The target is an HTH lysR-type domain-containing protein from Lachnospiraceae.

Target sequence: MKYDDMEVKISIRIFKGEKAFGPGIAELLENIDRDGSLHKAAKSMNIAYSKAWKILKESEKALGFELVLGKRGGVSGGGSLLSDEGREILLKYREFEKRVKYETEKIFNDIF

Starting minibinder sequence: SAEGLFIEFLRGVDVDGMDPEDFDKLFEEFMERAEALRANSNLSEEELRAEIKEIFVELMRKYFGID

Folding the sequences together gives this model.
């Protein structure tokens, strides 16, 4: 009753010295995968292209591997795509986030 | 689109010291000129890539003094 209709939300940031992966880069990579373009992904997130580049490069620098590659033109056209490493860490991050969220909700409901 | 080439050409370039507004202007100018060239040219893919690379180098020099 006093705590009815409350919910818990969390935000997970992974560090490797510096911030390596979090909600911003995860959303950016998902949008790139969907749209085939860093530029279109930035537009869908309502951020400047320079901001999207900064988010991407800071994560790549901290991780030590590329997350996004330039895609050459041809039948499908040019743009950008996830590297194999970028796809892998994105899937691992979302699985980790999902499992943490599940446990967090259990703890929240027990306490409140 | 020319975005793939932009990403490729920027590999190894440290963008941390670049002014964000100038970077955005460079990108917009690159895309406008590169896409116009692709649309209005009879160049081979190899020749077109070389021409687009020259646009990129010109803009890097213009905005950031980088050769």
């Amino acid at each position: 009753m006093k705590y009815d209709d409350m919910e818990v939300k969390i935000s997970i940031r992974i560090f490797k010295g510096e911030k390596a992966f979090g909600p911003g880069i995860a959303e950016l990579l998902e949008n790139i995968d969907r749209d085939g373009s860093l530029h279109k992904a930035a537009k869908s997130m309502n951020i400047a292209y320079s901001k999207a580049w900064k988010i991407l490069k800071e994560s790549e620098k901290a991780l030590g591997f590329e997350l996004v590659l330039g895609k050459r033109g041809g039948v499908s056209g040019g743009g950008s795509l996830l590297s194999d490493e970028g796809r892998e860490i994105l899937l691992k991050y979302r699985e980790f986030e999902k499992r943490v969220k599940y446990e967090t909700e259990k703890i929240f409901n027990d306490i409140f | 689109s020319a975005e793939g080439l932009f990403i490729e050409f920027l590999r190894g370039v440290d963008v941390d010291g670049m002014d964000p507004e100038d970077f955005d202007k460079l990108f917009e100018e690159f895309m406008e000129r590169a896409e116009a060239l692709r649309a209005n040219s009879n160049l081979s893919e190899e020749e077109l890539r070389a021409e687009i690379k020259e646009i990129f180098v010109e803009l890097m020099r213009k905005y950031f003094g980088i050769d």

All structures and binding effects described here were predicted by computation, not measured in a laboratory.

## Design 1

The binder received F6→W/R11→L/F23→W/R49→Y. In its first helix, F6 had rested against target Y49 and R11 had formed a salt bridge with target E66. In the second, F23 had covered target Y49, S50 and W53, while R49, in the third, had no stable partner.

The combination was predicted to diminish binding sharply. Although W6 hydrogen-bonded to target Y49 and the new tyrosine reached target V75, L11 gave up the salt bridge and W23 lost touch with target Y49. Those losses may have outweighed the gains.

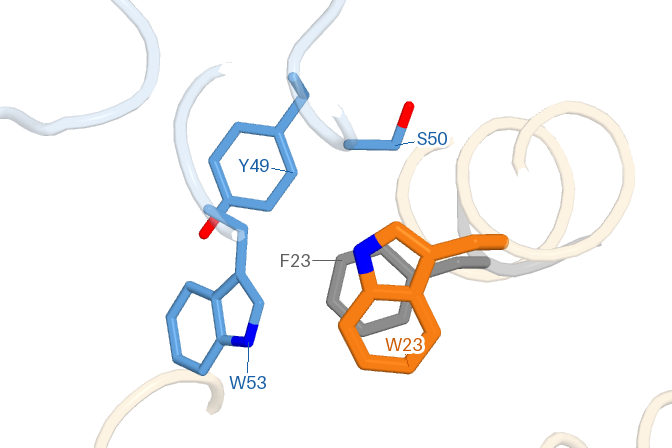
Binder F23→W beside target Y49, S50 and W53, with the old side chain gray, the new one orange and target residues blue. Here and below, any dashes link polar atoms that lie close in one sampled model; only those that persist from model to model count as bonds in the text.

## Design 2

E3→D/L10→D/D16→E again used the starting binder as parent. E3 had hydrogen-bonded to target S37, S80 and the backbone of L38 and H39. L10 had leaned on target W53, and D16 had paired with target K61.

Affinity was expected to fall steeply, and no reliable binding mode emerged. Aspartate may be too short for the E3 network, and a charge is a poor substitute for leucine against a tryptophan ring.

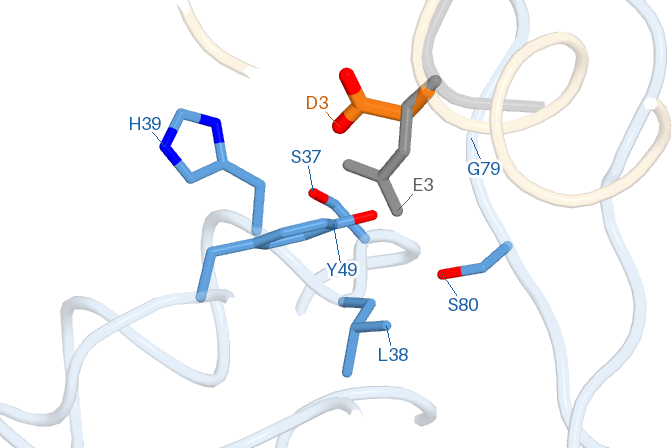
Binder E3→D, overlaid on the parent's pose, near target S37, L38, H39 and S80.

## Design 3

E3→Y/L10→V/D24→K/F27→Y changed the same E3 and L10, plus two residues of the second helix. D24 had hydrogen-bonded to the side chain and backbone of target S50, and F27 had lain against target H39 and Y49.

This set was computed to be highly unfavorable, leaving the binder's placement uncertain. Plausibly, removing both carboxylates cost the polar anchors on both helices.

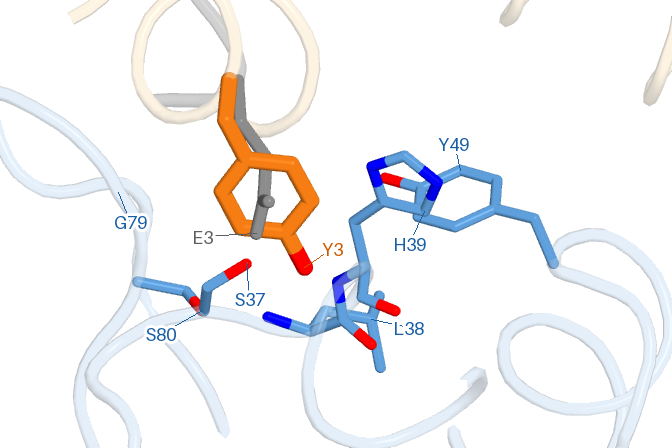
Binder E3→Y, overlaid on the parent's pose, near target S37, L38, H39 and S80.

## Design 4

S1→G/E8→Y/R49→Y altered loosely engaged binder positions. S1 had brushed target G77–G79, E8 had grazed target R72, and R49 had no lasting contact.

The mutations were expected to enhance affinity, and this design became the parent. Y8 settled against target G70, K71 and R72, and binder Y49 also met R72. Binder G1 and G4 made backbone hydrogen bonds to target G74 and K71, respectively. Flat rings suit exposed backbone and arginine side chains, so a closer grip on this glycine-rich loop probably offset the lost bonds, which included the R11 salt bridge.

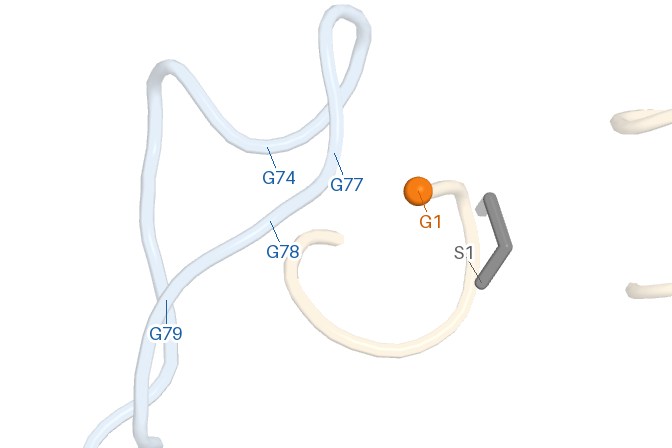
Binder S1→G beside target G74, G77, G78 and G79.

## Design 5

Next came F23→Y/L48→F/Y49→I. Binder F23 had spanned target Y49, S50 and W53, L48 had just reached target V75, and binder Y49 had supported target R72.

A large drop in binding was predicted. Y23 kept the same partners, but F48 found none and I49 only skimmed R72. Binder G4 and Y8 also lost contacts at target G70 and K71, suggesting a looser hold on the loop.

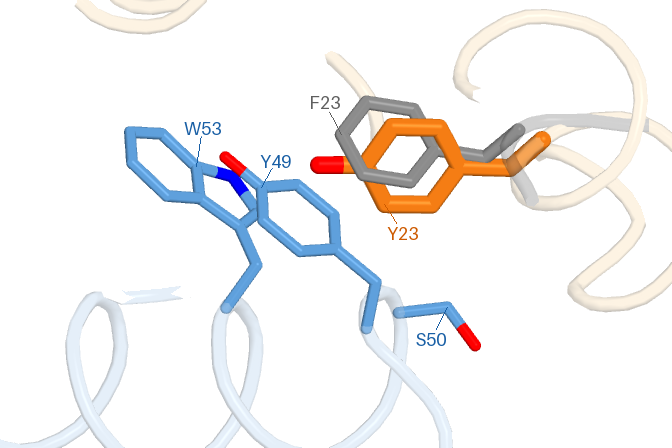
Binder F23→Y with target Y49, S50 and W53.

## Design 6

In L5→V/F23→L/E32→D/R38→V, binder L5 had touched target R72 and V75, and F23 had covered the patch around target W53. R38 had contacted V75 and bonded to its backbone, whereas E32 had no steady partner.

Predicted affinity was essentially unchanged, and the parent was kept. V5 retained only target V75, L23 retained only S50, and V38 moved to S76. New contacts from binder I7 to target L38 and from R11 to target W53 may have compensated.

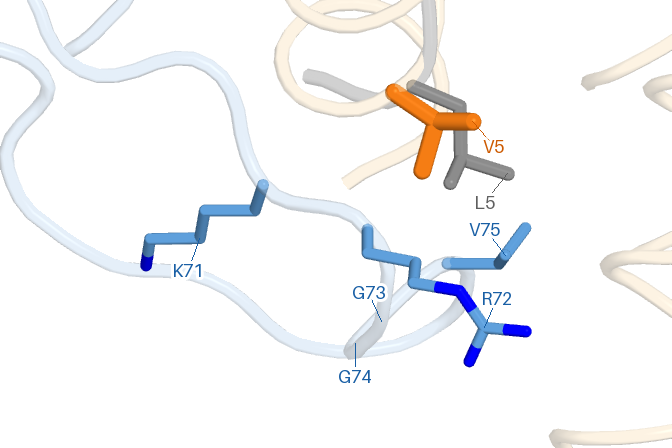
Binder L5→V beside target residues K71 through V75.

## Design 7

F6→Q/P20→D/F27→Y replaced two binder phenylalanines that had flanked target Y49, with F27 also touching H39. P20 had lightly brushed target S50.

The result was computed to be strongly unfavorable. Q6 hydrogen-bonded to target Y49, D20 formed a salt bridge with target K54, and Y27 kept its partners, but binder D24 lost its side-chain bond to target S50. The added polar contacts apparently could not replace that bond and the packing of F6.

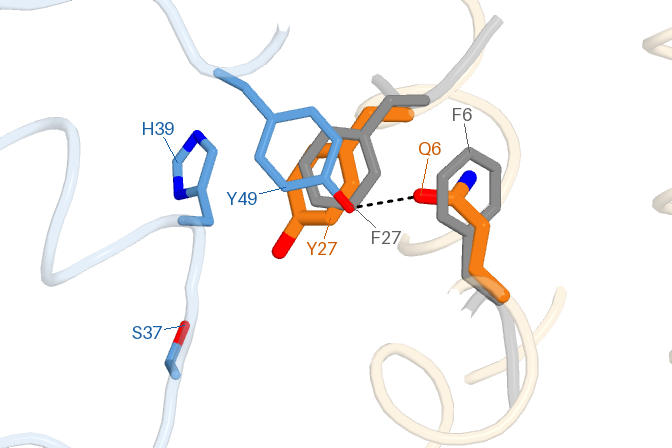
Binder F27→Y and F6→Q near target S37, H39 and Y49.

## Design 8

The mutations were G1→Y/I7→Y/L10→Y/L48→I. Binder G1 had bonded to the backbone of target G74, I7 and L10 had pressed on target W53, and L48 had grazed target V75. I7 had also met target G70.

Binding was predicted to weaken greatly, and the complex could not be modelled with confidence. Tyrosines at 7 and 10 may have overcrowded a space fitted to aliphatic side chains.

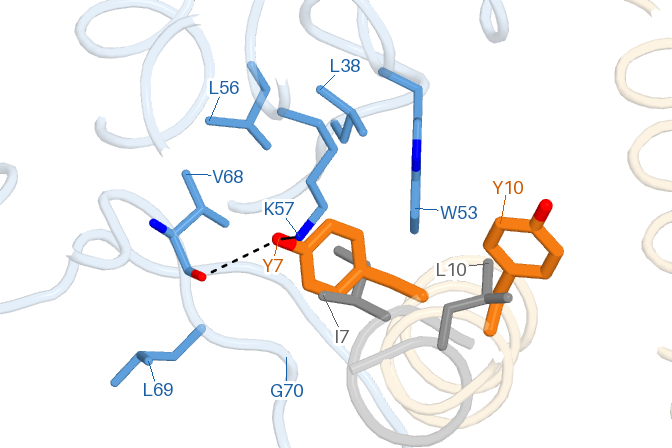
Binder I7→Y and L10→Y among target L38, W53, L56 and G70.

## Design 9

I7→E/F27→Y/I52→W changed the binder residue lying against target W53 and G70, the ring beside target H39 and Y49, and a marginal neighbor of target V75.

These mutations were expected to reduce affinity substantially. E7 bonded to target S80 and the L38 backbone, Y27 bonded to H39, and W52 lay against V75. However, position 7 no longer covered W53, and binder G4 lost its bond to target K71. Trading nonpolar packing for a charge that must shed water was probably costly.

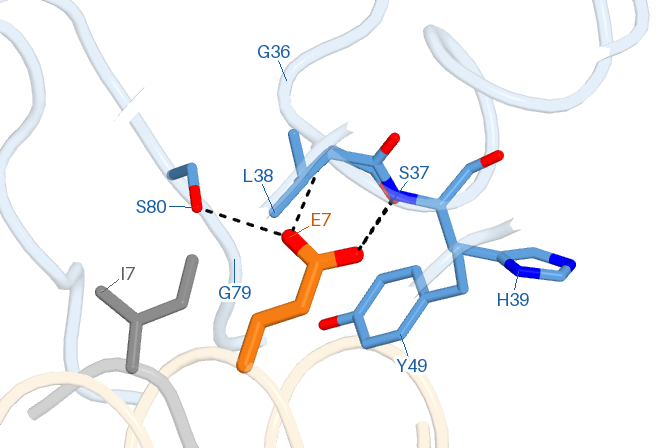
Binder I7→E near target S37, L38, H39 and S80.

## Design 10

Binder E3, D24 and F27 had engaged target S37–H39, S50 and H39/Y49, respectively, and E45 had touched target V75. They were mutated as E3→R/D24→K/F27→T/E45→K.

The design was computed to be far less favorable than its parent and had no dependable pose. Arginine and lysine cannot accept hydrogen bonds as carboxylates do, and the lysine-rich target may also have repelled them.

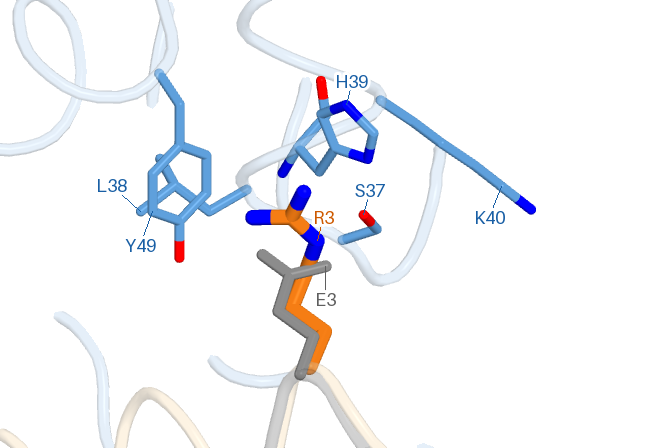
Binder E3→R, overlaid on the parent's pose, near target S37, L38, H39 and K40.

## Design 11

With A2→Y/R11→K/F23→Y, only F23 had been firmly engaged, on target Y49, S50 and W53. Binder A2 had skimmed target G74, and R11 had no steady contact in this parent.

Predicted binding fell sharply, with no trustworthy arrangement of the two chains. The parent's contacts do not reveal why.

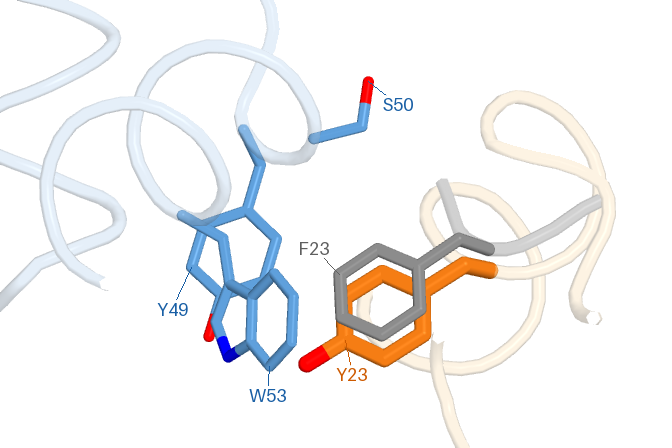
Binder F23→Y beside target Y49, S50 and W53.

## Design 12

I7→V/Y8→F/F27→D acted on three binder packing residues. I7 had met target W53 and G70, Y8 had lined target G70–R72, and F27 had touched target H39 and Y49.

A marked reduction in affinity was expected. V7 and D27 kept their neighbors, and D27 added a bond to H39, but F8 barely reached G70. The tyrosine hydroxyl may help seat that ring, though placing a charge against target Y49 could also explain the result.

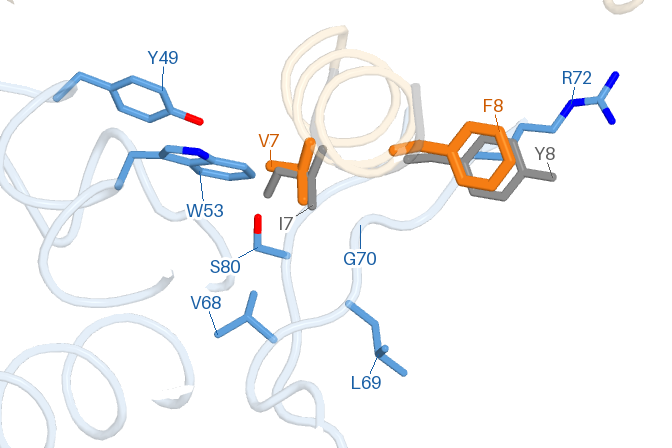
Binder I7→V and Y8→F near target W53, G70 and R72.

## Design 13

Design 4 was then given L5→V/V15→T/E28→D. Binder L5 had rested on target R72 and V75, V15 had grazed target W53, and E28 had no regular partner.

This combination was predicted to boost binding and was carried forward. T15 hydrogen-bonded to W53, binder R11 lay against the same ring, and I7 reached target L38. V5 made only slight contacts and D28 had no steady ones. Threonine adds a hydroxyl to a valine-like shape, making it a plausible, though untested, source of the gain.

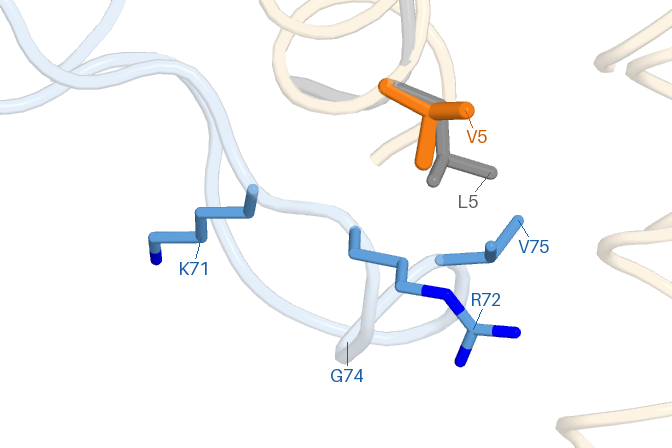
Binder L5→V beside target K71, R72, G74 and V75.

## Design 14

The new parent received A2→V/E3→S/G17→D. Binder A2 and G17 had no stable contacts, while E3 had bonded to target S37 and the backbone of L38 and H39.

The change was computed to be unfavorable. V2 brushed target V75, D17 made no lasting contact, and S3 kept only the S37 bond. Binder R11 also lost target W53 and E60. The thinner network may have mattered, or the binder's loop may have needed glycine's flexibility.

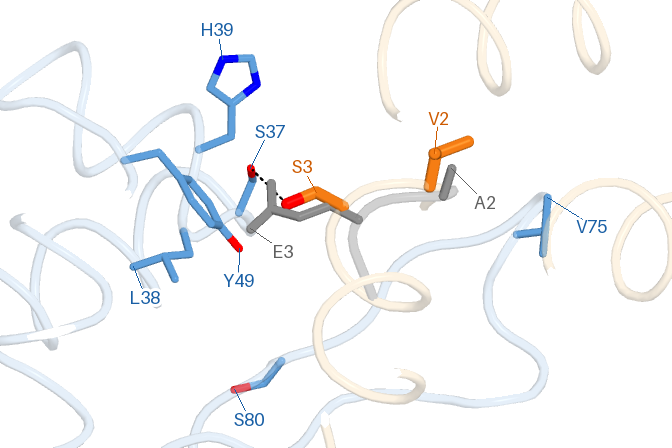
Binder E3→S and A2→V near target S37, L38, H39 and V75.

## Design 15

V5→M/T15→D/E45→K replaced a light binder contact with target K71 and R72, the hydrogen bond to target W53, and a bond to the backbone of target G74.

No appreciable shift in affinity was expected, so design 13 remained the parent. M5 stayed peripheral. D15 preserved the W53 bond and added a salt bridge to target K57, while K45 disengaged. Gain and loss may have cancelled.

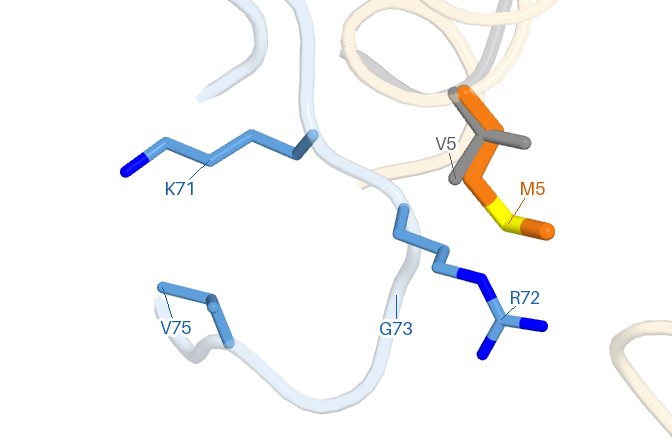
Binder V5→M beside target K71, R72, G73 and V75.

## Design 16

Before I7→S/R11→W/F23→M/R38→Y, binder I7 had touched target L38, W53 and G70, and R11 had paired with target E60 and E66 and bonded to the V68 backbone. F23 had covered target Y49, S50 and W53, and R38 had grazed target V75.

The mutations were predicted to diminish binding severely. W11 spread over target W53, L56 and V68–G70, and Y38 met V75, but the salt bridges vanished. S7 offered just a bond to target Y49, which M23 no longer touched. Extra bulk elsewhere seemingly could not replace these losses.

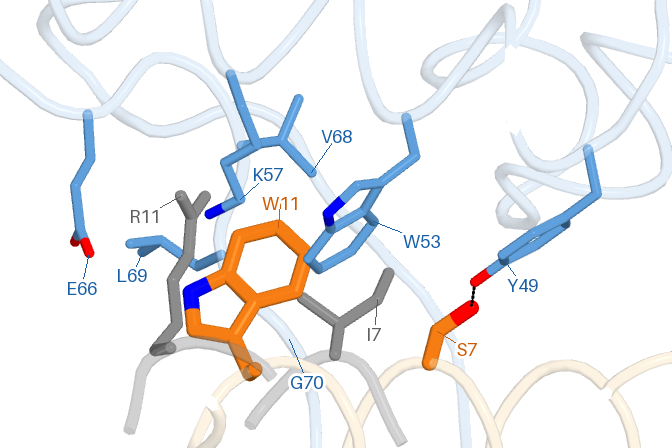
Binder R11→W and I7→S near target Y49, W53, E66 and V68.

## Design 17

A2→V/E3→S/D22→L/F27→V combined two unengaged binder positions, A2 and D22, with E3, which had bonded to target S37–H39, and F27, which had lain against target H39 and Y49.

Affinity was expected to rise, and this design became the parent. S3 bonded to the target L38 backbone, V2 skimmed target V75, and L22 had no steady partner. V27 kept target Y49, which binder L10 now also reached, and D28 bonded to target H39. Smaller side chains may have let the helices settle closer. Since design 14 shared A2→V/E3→S, the difference lay in adding D22→L/F27→V, omitting G17→D, or both.

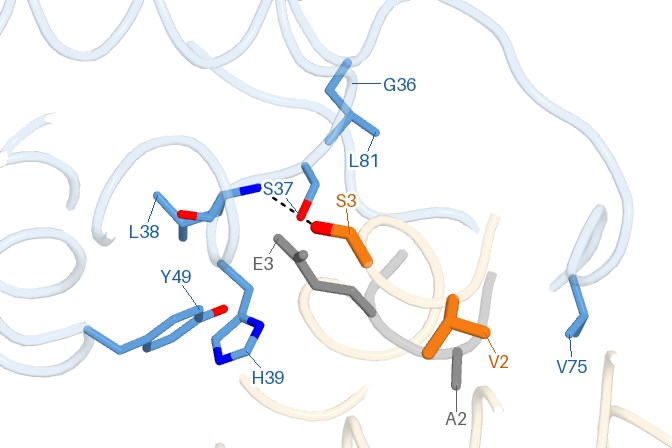
Binder E3→S and A2→V with target S37, L38, H39 and V75.

## Design 18

S3→Y/F6→Y/R11→I changed binder residues that had held target S37 and L38, target Y49, and target E60, E66 and V68, respectively.

They were computed to be very unfavorable, yielding no credible pose. Tyrosine may have been too large at position 3, and isoleucine could not maintain the salt bridges.

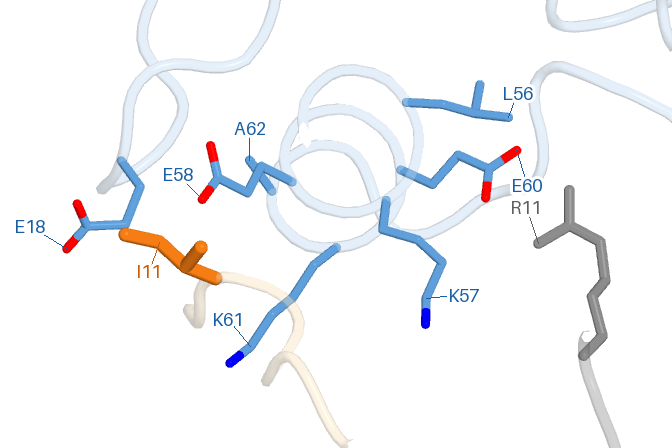
Binder R11→I, overlaid on the parent's pose, near target L56, K57, E60 and K61.

## What the predictions favor

Design 17 was the best overall, with a confidently modelled interface and far stronger predicted binding than the start. It carried S1→G/A2→V/E3→S/L5→V/E8→Y/V15→T/D22→L/F27→V/E28→D/R49→Y.

Final sequence: GVSGVFIYFLRGVDTDGMDPELFDKLVDEFMERAEALRANSNLSEEELYAEIKEIFVELMRKYFGID

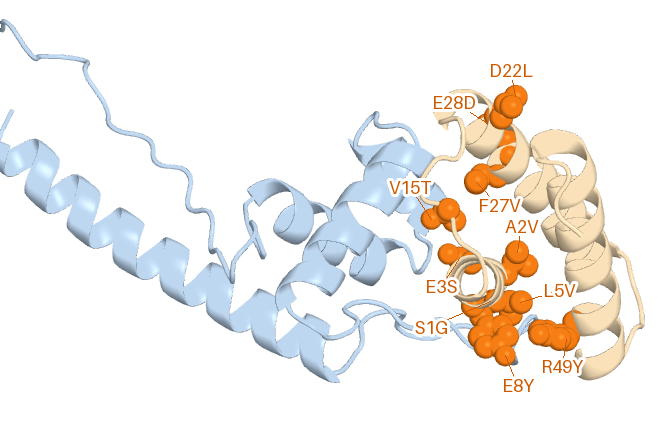
The final complex, with the target pale blue, the binder pale orange and side chains that differ from the start shown as orange spheres.

Because mutations always came in groups, the preferences at single positions are inferences. The predictions favor a nonpolar face over target Y49 and W53, built from binder F6, I7, L10, F23 and V27. Around it, they favor D24 for target S50, R11 for target E60 and E66, a hydrogen-bond acceptor at 15 for target W53, and D28 for target H39. Position 3 accommodated glutamate or, in the right setting, serine.

Along the target's G70–G77 loop, they favor backbone bonds from binder G1 and G4, tyrosines at 8 and 49 against target R72, and aliphatic side chains around target V75. Binder positions 5, 38 and 45 were more permissive.

The predictions argue against bulky or positive residues at binder position 3, lysine at 24, and polar or larger replacements at 6, 7, 10 and 23. They also disfavor polar residues at 27 and replacing R11. Above all, avoid gaining a hydrogen bond at the expense of nonpolar packing on target Y49 and W53.